# Side-chain replacements in a minibinder against a probable salivary secreted peptide

The target was a probable salivary secreted peptide from Acalyptratae.

Target sequence: MRKILLLLCVLMGLSENVFVEPATIPESHNEVWGARGSGDVLIKREIVKETFKPLRVVSSDYEFRQKADSIVHPRTITQIVVTDIYTDGDGGYASLKSGGPGMDFAVIHLKSQRGHGYHFTIDFYGQ

Starting binder sequence: NPEEEEENKILPVIYEILKRMVPMIQRMLASGEYSRAQRRILRAILQRFQLGIITIKRLLAEP

In silico complex, binder last:
């Protein structure tokens, strides 16, 4: 009964484990999806960058996938932290398209502002 | 402990349900068929289900 009660508290928002909110830096577009706990590890740090095109929006999808075989098991993603390197409001935007926390994969959509590129660091934490 | 054994049978079922629900909610959010207020609610539900999956996996790993 203890485990089911704990699960109900999480689903109802009554458990306040480690929450990492996006860093609040004026003019940066950060994102945080999920929450990590103690003992979670950094699975991967990725840098995603596109140069601007004059008068255009640039976009791409970044796919995070992990190998699975008889020896290596994919880790479950617990948190994804997107840090915008731009600090002047000209940075792009990141959205979680599929997968993410609770899964072993994620697809992140990255989109610039018109006439600007984007430059993000994406950290994947897991267990 | 019989109660713990019963939990260890039910938790995997809930886990599989949540893992199916997450991509359904993500498809709903991608569909463009919902208002801004409805999407906010869907994202809140999505977050709770994602944390639920992580929680169940940790609970099933406990000795």
């Amino acid at each position: 009964m203890r485990k089911i009660l704990l699960l109900l508290c999480v689903l109802m928002g009554l458990s306040e484990n480690v929450f990492v909110e996006p860093a609040t830096i004026p003019e940066s577009h950060n994102e945080v999806w999920g929450a990590r706990g103690s003992g979670d590890v950094l699975i991967k740090r990725e840098i995603v960058k596109e140069t601007f095109k004059p008068l255009r929006v640039v976009s791409s999808d970044y796919e995070f996938r992990q190998k699975a075989d008889s020896i290596v098991h994919p880790r479950t993603i617990t948190q994804i932290v997107v840090t915008d390197i731009y600090t002047d409001g000209d940075g792009g935007y990141a959205s979680l398209k599929s997968g993410g926390p609770g899964m072993d994969f994620a697809v992140i959509h990255l989109k610039s502002q018109r006439g600007h590129g984007y430059h993000f660091t994406i950290d994947f934490y897991g267990q | 402990n019989p109660e713990e054994e019963e939990e260890n049978k039910i938790l995997p079922v809930i886990y599989e349900i949540l893992k199916r629900m997450v991509p359904m909610i993500q498809r709903m959010l991608a569909s463009g068929e919902y208002s801004r207020a409805q999407r906010r609610i869907l994202r809140a539900i999505l977050q709770r289900f994602q944390l639920g999956i992580i929680t169940i996996k940790r609970l099933l790993a406990e000795p």

All structures and outcomes described here were predicted by computation, and none was measured in an experiment.

## Trial 1. p.Gln47Ser + p.Gly52Leu + p.Arg58Asn + p.Leu59Tyr

In binder helix 2, Gln47 grazed target Phe19, and Gly52 lay near target Leu7, Val10 and Leu11. Arg58 formed a salt bridge to target Asp40 and a hydrogen bond to Gln127, while Leu59 held target Lys3.

Predicted binding was greatly reduced, and the starting design remained the parent sequence. No reliable complex emerged. Crowding at position 52 and loss of the salt bridge were plausible but inseparable causes.

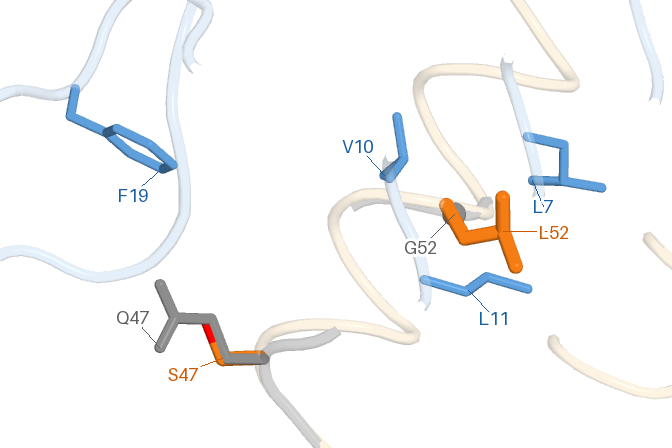
Replacements p.Gly52Leu + p.Gln47Ser overlaid on the parent pose, with old side chains gray, new ones orange, and target Leu7, Val10, Leu11 and Phe19 blue. Each close-up shows one of several predicted models, with close polar atoms joined by dashes; the text goes by what most predictions agree on, which may be fewer bonds.

## Trial 2. p.Glu4Gln + p.Arg20Lys + p.Ala30Met + p.Leu46Met

Binder Glu4 in helix 1 paired with target Lys3. Arg20 and Ala30 in that helix, and Leu46 in helix 2, had no lasting target contacts.

The modelled interface improved, and this variant became the parent sequence. The Glu4 salt bridge disappeared, but Met30 reached target Lys97 and binder Pro23 met target Met103. Methionine's longer reach may have added useful packing, although no replacement was isolated.

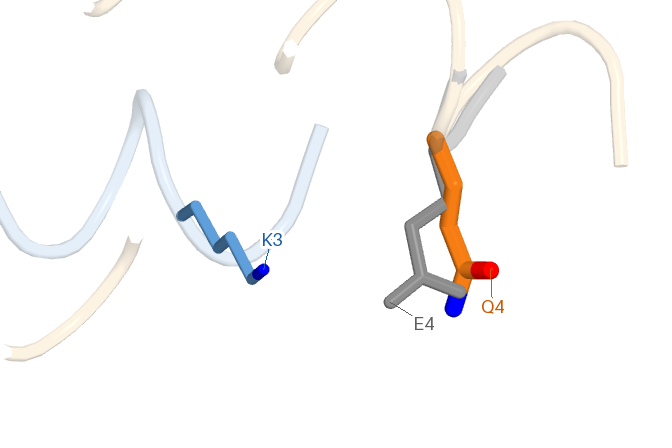
Replacement p.Glu4Gln beside target Lys3.

## Trial 3. p.Ile54Val

Binder Ile54 in helix 2 rested against target Thr78 and Pro101.

The variant was predicted to bind far worse and was dropped. It could not be placed reliably. Removing a methyl group may have loosened the fit in this particular sequence, but the contacts did not explain so large an effect.

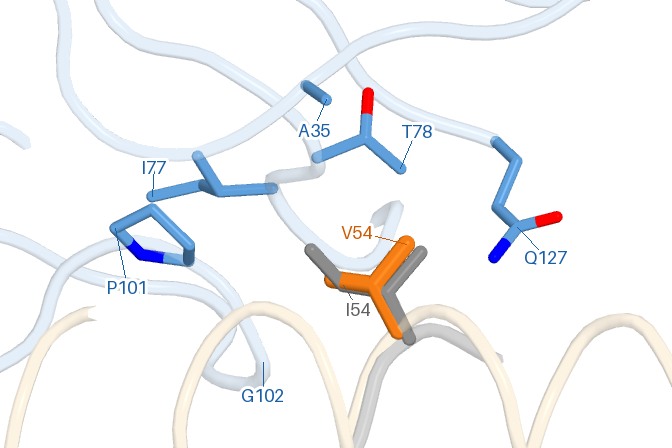
Replacement p.Ile54Val near target Thr78, Pro101 and Gln127.

## Trial 4. p.Gln50Leu + p.Ile53Met

In binder helix 2, Gln50 touched target Pro101, and Ile53 touched target Gly102.

The predicted effect was strongly negative, and neither replacement was kept. The binding mode became uncertain, possibly because a branched hydrocarbon suited this target loop less well than glutamine's amide.

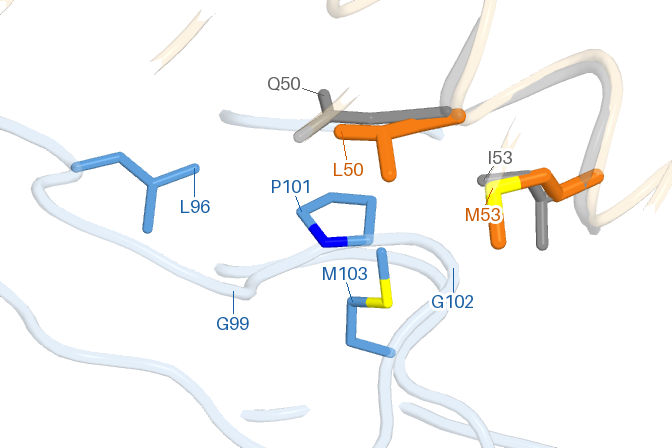
Replacements p.Gln50Leu + p.Ile53Met overlaid on the parent pose near target Pro101, Gly102 and Met103.

## Trial 5. p.Asn8Lys + p.Gln50Met + p.Leu51Phe + p.Ile54Leu

Binder Asn8 in helix 1 brushed target Lys3. In helix 2, Gln50 met target Pro101, Leu51 covered target Val18, Gly34 and Ala35, and Ile54 met target Thr78 and Pro101.

The modelled interface deteriorated sharply, so the parent sequence stood. Lys8 found no steady partner. Met50 added target Leu96, Phe51 contacted target Val10, Phe19 and Ala35, and Leu54 exchanged target Pro101 for Gly102. Helix 1 lost packing against target Met103 and a hydrogen bond to Ile4, suggesting that reshaping one helix unsettled the other.

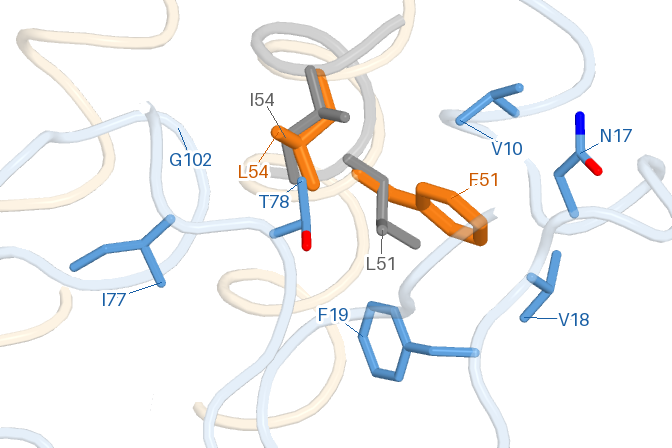
Replacements p.Leu51Phe + p.Ile54Leu near target Val10, Phe19, Thr78 and Gly102.

## Trial 6. p.Glu7Trp

Binder Glu7 in helix 1 hydrogen-bonded to the target backbone from Met1 through Ile4.

Predicted binding was reduced, and the replacement was discarded. Trp7 merely leaned on target Ile4. Binder Glu62 gained a salt bridge to target Lys3, but binder Leu11, Thr55 and Leu59 lost contacts. A carboxylate can accept hydrogen bonds from exposed amides at the start of a helix, a role tryptophan presumably could not fill.

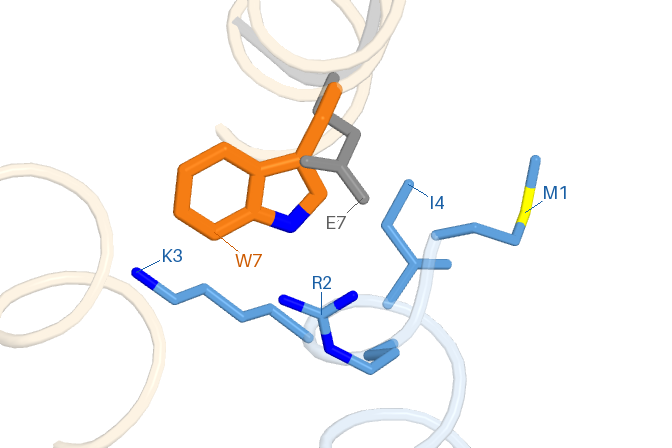
Replacement p.Glu7Trp beside target Met1 through Ile4.

## Trial 7. p.Leu18Ile + p.Leu51Tyr

Binder Leu18 in helix 1 grazed target Leu11, while Leu51 lay against target Val18, Gly34 and Ala35.

This pair was predicted to bind worse and was set aside. Ile18 packed against target Leu11, and Tyr51 turned to target Val10, Asn17 and Phe19. Binder Lys57 gained a hydrogen bond to target Gly102, but binder Val22 and Pro23 left target Met103. The aromatic ring may have been too bulky for leucine's site.

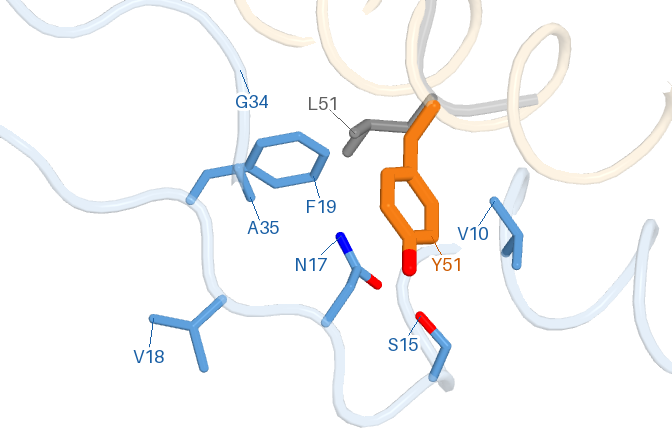
Replacement p.Leu51Tyr among target Val10, Asn17, Phe19, Gly34 and Ala35.

## Trial 8. p.Ile53Met

Binder Ile53 sat against Gly102 in a target loop.

Predicted binding was essentially unchanged, and the parent sequence was retained. Met53 extended to target Met103, and binder Tyr15 bonded to the backbone of target Gly102. Binder Lys57 lost its hydrogen bond to target Thr76, perhaps offsetting those gains. This implicated p.Gln50Leu in trial 4.

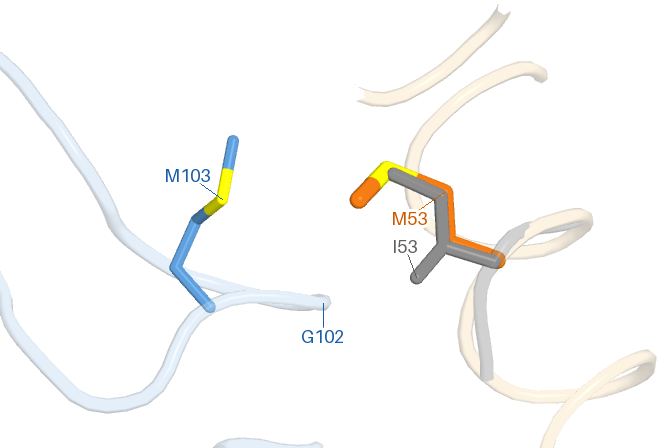
Replacement p.Ile53Met beside target Gly102 and Met103.

## Trial 9. p.Phe49His + p.Ile54Arg

In binder helix 2, Phe49 only skimmed target Leu11, whereas Ile54 pressed against target Thr78 and Pro101.

Predicted binding fell steeply, and both replacements were dropped. No dependable arrangement was found. A long, charged arginine probably fitted poorly in a compact packing site, though His49 may have contributed.

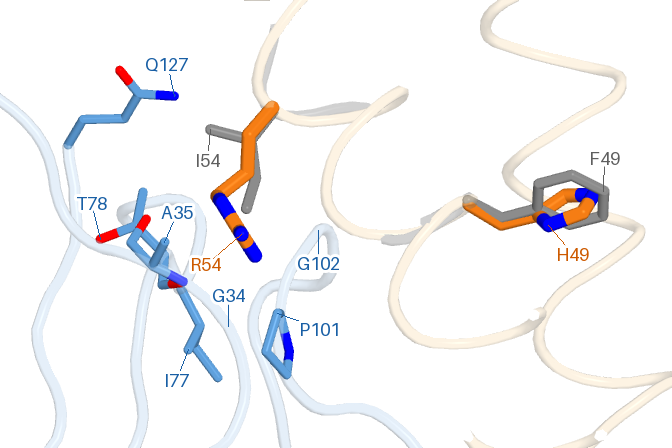
Replacements p.Ile54Arg + p.Phe49His overlaid on the parent pose near target Thr78, Pro101 and Gln127.

## Trial 10. p.Glu7Val + p.Gln26Tyr

In binder helix 1, Glu7 held the target's amino-terminal backbone. Gln26 touched target Ser98 and hydrogen-bonded to the backbone of Gly99.

The predicted effect was strongly negative, leaving the parent sequence in place. The complex was too uncertain to interpret. Valine's inability to form side-chain hydrogen bonds offered a likely reason, but the role of Tyr26 was unresolved.

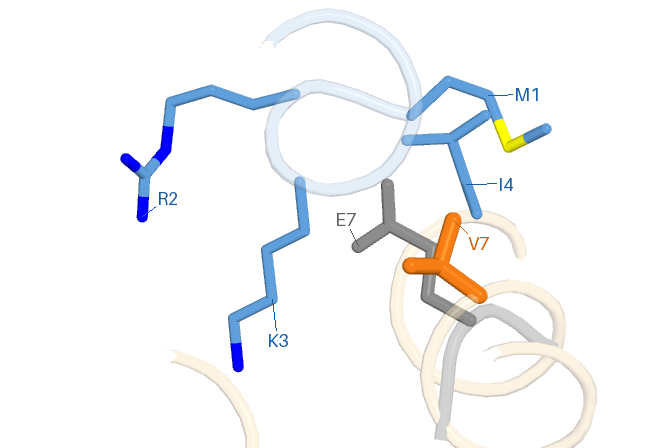
Replacement p.Glu7Val overlaid on the parent pose beside target Met1 through Ile4.

## Trial 11. p.Glu3Asp + p.Lys19Ile

In binder helix 1, Glu3 lightly touched target Met1, and Lys19 lay along target Met103.

Predicted binding stayed about the same, and the pair was not adopted. Both contacts persisted, with minor gains and losses elsewhere. Position 19 apparently needed no charge to pack against methionine.

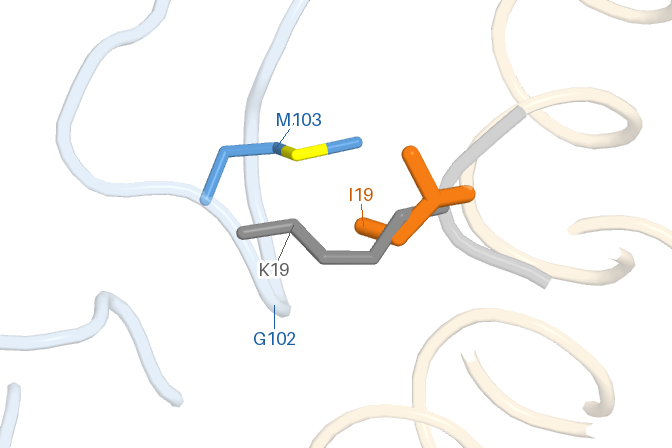
Replacement p.Lys19Ile near target Gly102 and Met103.

## Trial 12. p.Arg58Gln

Binder Arg58 made a salt bridge with target Asp40 and a hydrogen bond with Gln127.

The modelled interface deteriorated, so arginine stayed. Gln58 preserved the hydrogen bond but lost the salt bridge, suggesting that positive charge opposite target Asp40 mattered.

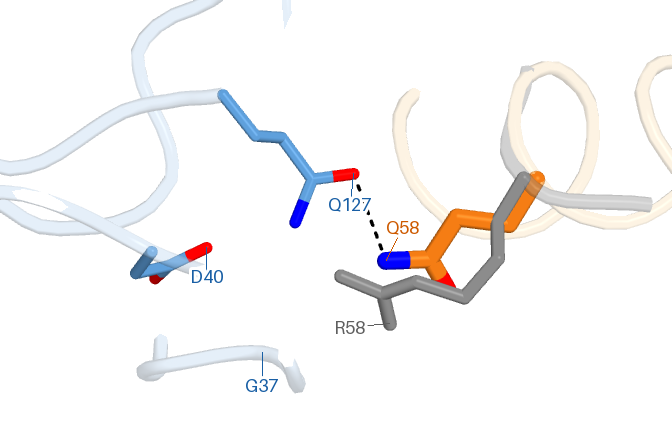
Replacement p.Arg58Gln near target Asp40 and Gln127.

## Trial 13. p.Met21Leu

Binder Met21 in helix 1 had no persistent contact with the target.

The predicted effect was roughly neutral, and the parent sequence stood. Leu21 also made no lasting contact, so this conservative hydrophobic exchange probably left the interface undisturbed.

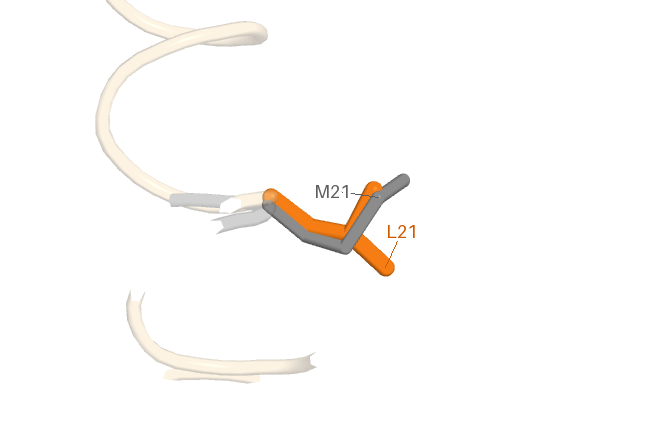
Replacement p.Met21Leu, with no target residue close enough to show.

## Trial 14. p.Leu51Ile + p.Ile53Met

Binder Leu51 contacted target Val18, Gly34 and Ala35, and binder Ile53 contacted target Gly102.

Predicted binding was improved, and both replacements entered the parent sequence. Ile51 kept target Gly34 and Ala35 while trading Val18 for Val10 and Phe19, and Met53 added target Met103. Binder Arg43 gained a salt bridge to target Glu31, and binder Tyr15 and Gln26 engaged target Gly102 and Lys97, respectively. Since Met53 alone had been neutral, isoleucine's branching near the backbone probably improved the fit, either alone or together with methionine.

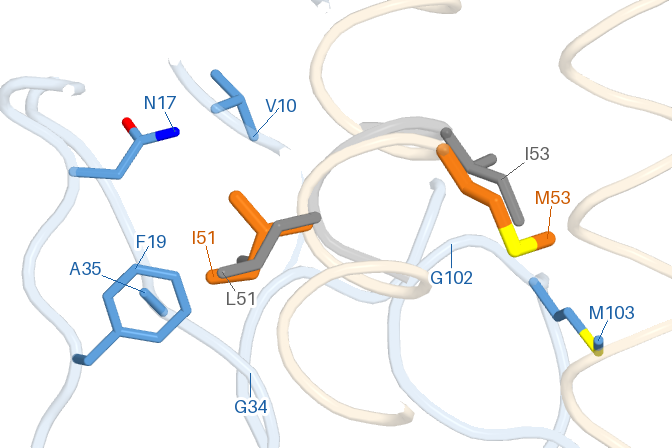
Replacements p.Leu51Ile + p.Ile53Met near target Val10, Phe19, Gly34, Ala35 and Met103.

## Trial 15. p.Ile54Val

Binder Ile54, now neighboring Ile51 and Met53, still rested on target Thr78 and Pro101.

The variant was predicted to bind better and became the parent sequence. Val54 kept both contacts and formed a backbone hydrogen bond to target Gln127, while binder Lys57 packed against target Thr76. The same replacement had been strongly unfavorable in trial 3. The changes at positions 51 and 53 may have allowed the smaller residue to settle closer.

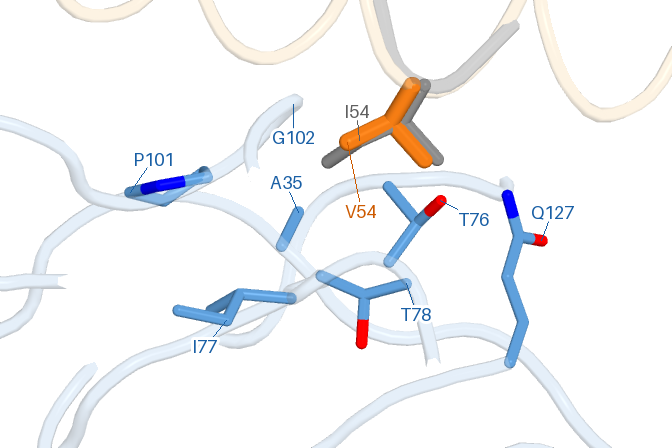
Replacement p.Ile54Val among target Thr76, Thr78, Pro101 and Gln127.

## Trial 16. p.Glu7Tyr + p.Arg48Phe + p.Gln50Asn + p.Arg58His

Binder Glu7 held the target's amino terminus. In helix 2, Arg48 touched target Gly13, Gln50 touched target Pro101, and Arg58 engaged target Asp40 and Gln127.

The modelled interface deteriorated severely, and the set was rejected. No trustworthy placement remained. Losing Glu7 and Arg58, each sensitive when replaced alone, probably contributed.

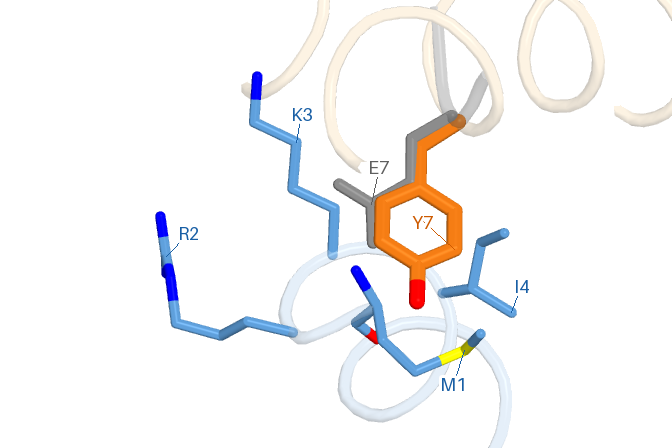
Replacement p.Glu7Tyr overlaid on the parent pose beside target Met1 through Ile4.

## Trial 17. p.Ile10Tyr + p.Gln47Ile + p.Gln50Ile + p.Glu62Asp

Binder Ile10 in helix 1 met target Ile4. Gln47 brushed target Phe19, Val32 and Gly34, Gln50 touched target Pro101, and the binder's loop residue Glu62 paired with target Arg2.

Predicted binding was greatly reduced, and nothing was carried forward. The binder shifted, bringing Ile47 and Ile50 onto target Thr78. Tyr10 had no stable partner, Asp62 made only a backbone hydrogen bond to target Lys3, and binder Tyr15 and Gln26 lost their bonds to target Gly102 and Gly99. The added hydrophobic surface may have encouraged this different placement.

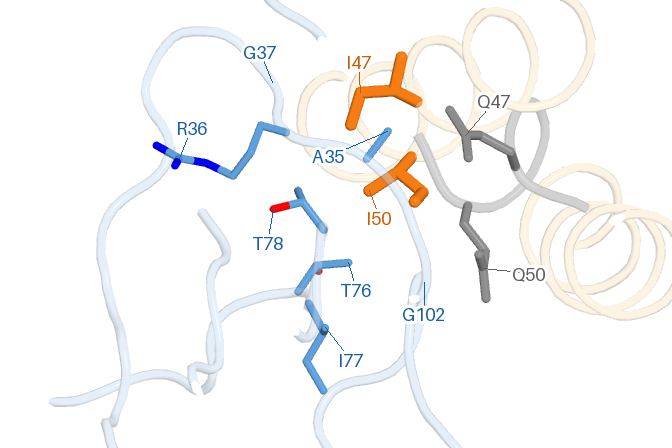
Replacements p.Gln50Ile + p.Gln47Ile near target Ala35, Arg36, Thr78 and Gly102.

## Trial 18. p.Gln50Leu

Binder Gln50 lay against Pro101 in the target's glycine-rich loop.

The predicted effect was strongly negative, and glutamine was kept. The variant had no well-defined binding mode. Methionine, asparagine and isoleucine had also appeared here only in unfavorable combinations, so both glutamine's length and its polarity may have mattered, although its packing contact did not explain why.

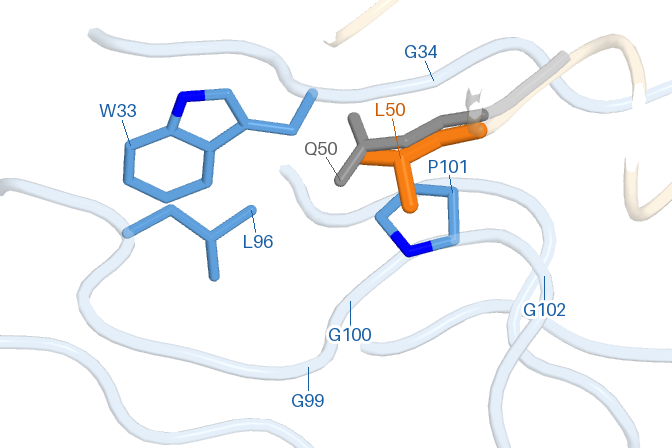
Replacement p.Gln50Leu overlaid on the parent pose near target Trp33, Leu96 and Pro101.

## Trial 19. p.Lys9Arg

Binder Lys9 in helix 1 had no regular partner on the target.

Predicted binding was practically unchanged, and the parent sequence was retained. Arg9 likewise stayed unengaged, and conserving the charge presumably altered little.

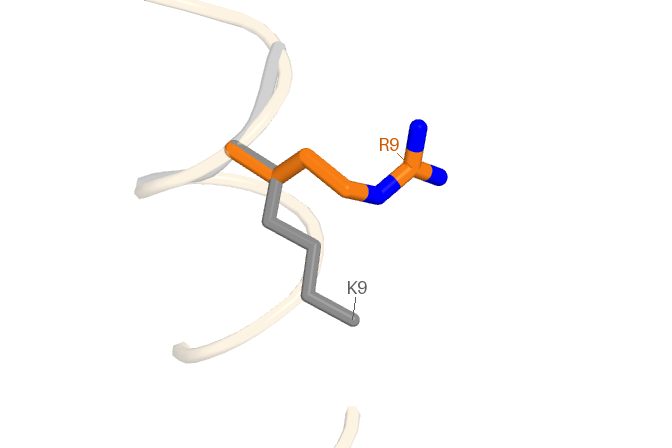
Replacement p.Lys9Arg, with no target residue near enough to draw.

## The resulting design and the target's preferences

The best design came from trial 15 and was predicted to bind far better than the start, with a confidently modelled interface. It carried p.Glu4Gln + p.Arg20Lys + p.Ala30Met + p.Leu46Met + p.Leu51Ile + p.Ile53Met + p.Ile54Val.

Final binder sequence: NPEQEEENKILPVIYEILKKMVPMIQRMLMSGEYSRAQRRILRAIMQRFQIGMVTIKRLLAEP

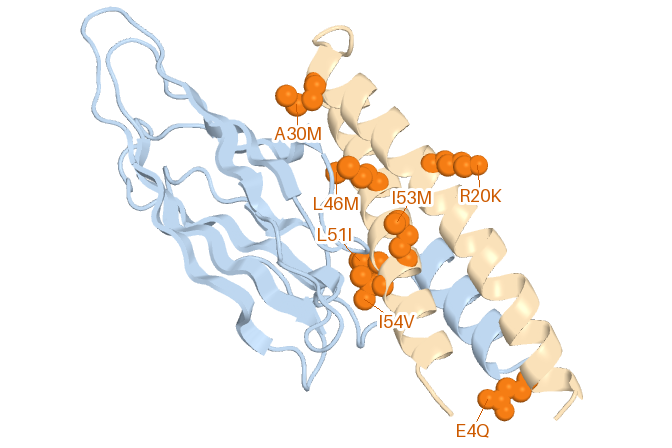
The final complex, with the target pale blue, the binder pale orange, and side chains that differ from the start as orange spheres.

The predictions favored polar anchors on the binder: Glu7 against the target's amino-terminal backbone, Gln50 beside target Pro101, and Arg58 opposite target Asp40. They also favored compact aliphatic packing, with Ile51 against target Val10, Gly34 and Ala35, and Val54 against target Thr78 and Pro101, although valine helped only once Ile51 and Met53 were present. Binder Gln26 and Met30 extended the interface around target Lys97, but their individual contributions were not isolated.

Conservative replacements were tolerated at binder positions 3, 9 and 21, as was isoleucine at 19. The predictions argued against removing the charges at 7 and 58 or placing leucine at 50. Less certainly, because these came only in combinations, they also disfavored aromatic rings at 51 and leucine or arginine at 54.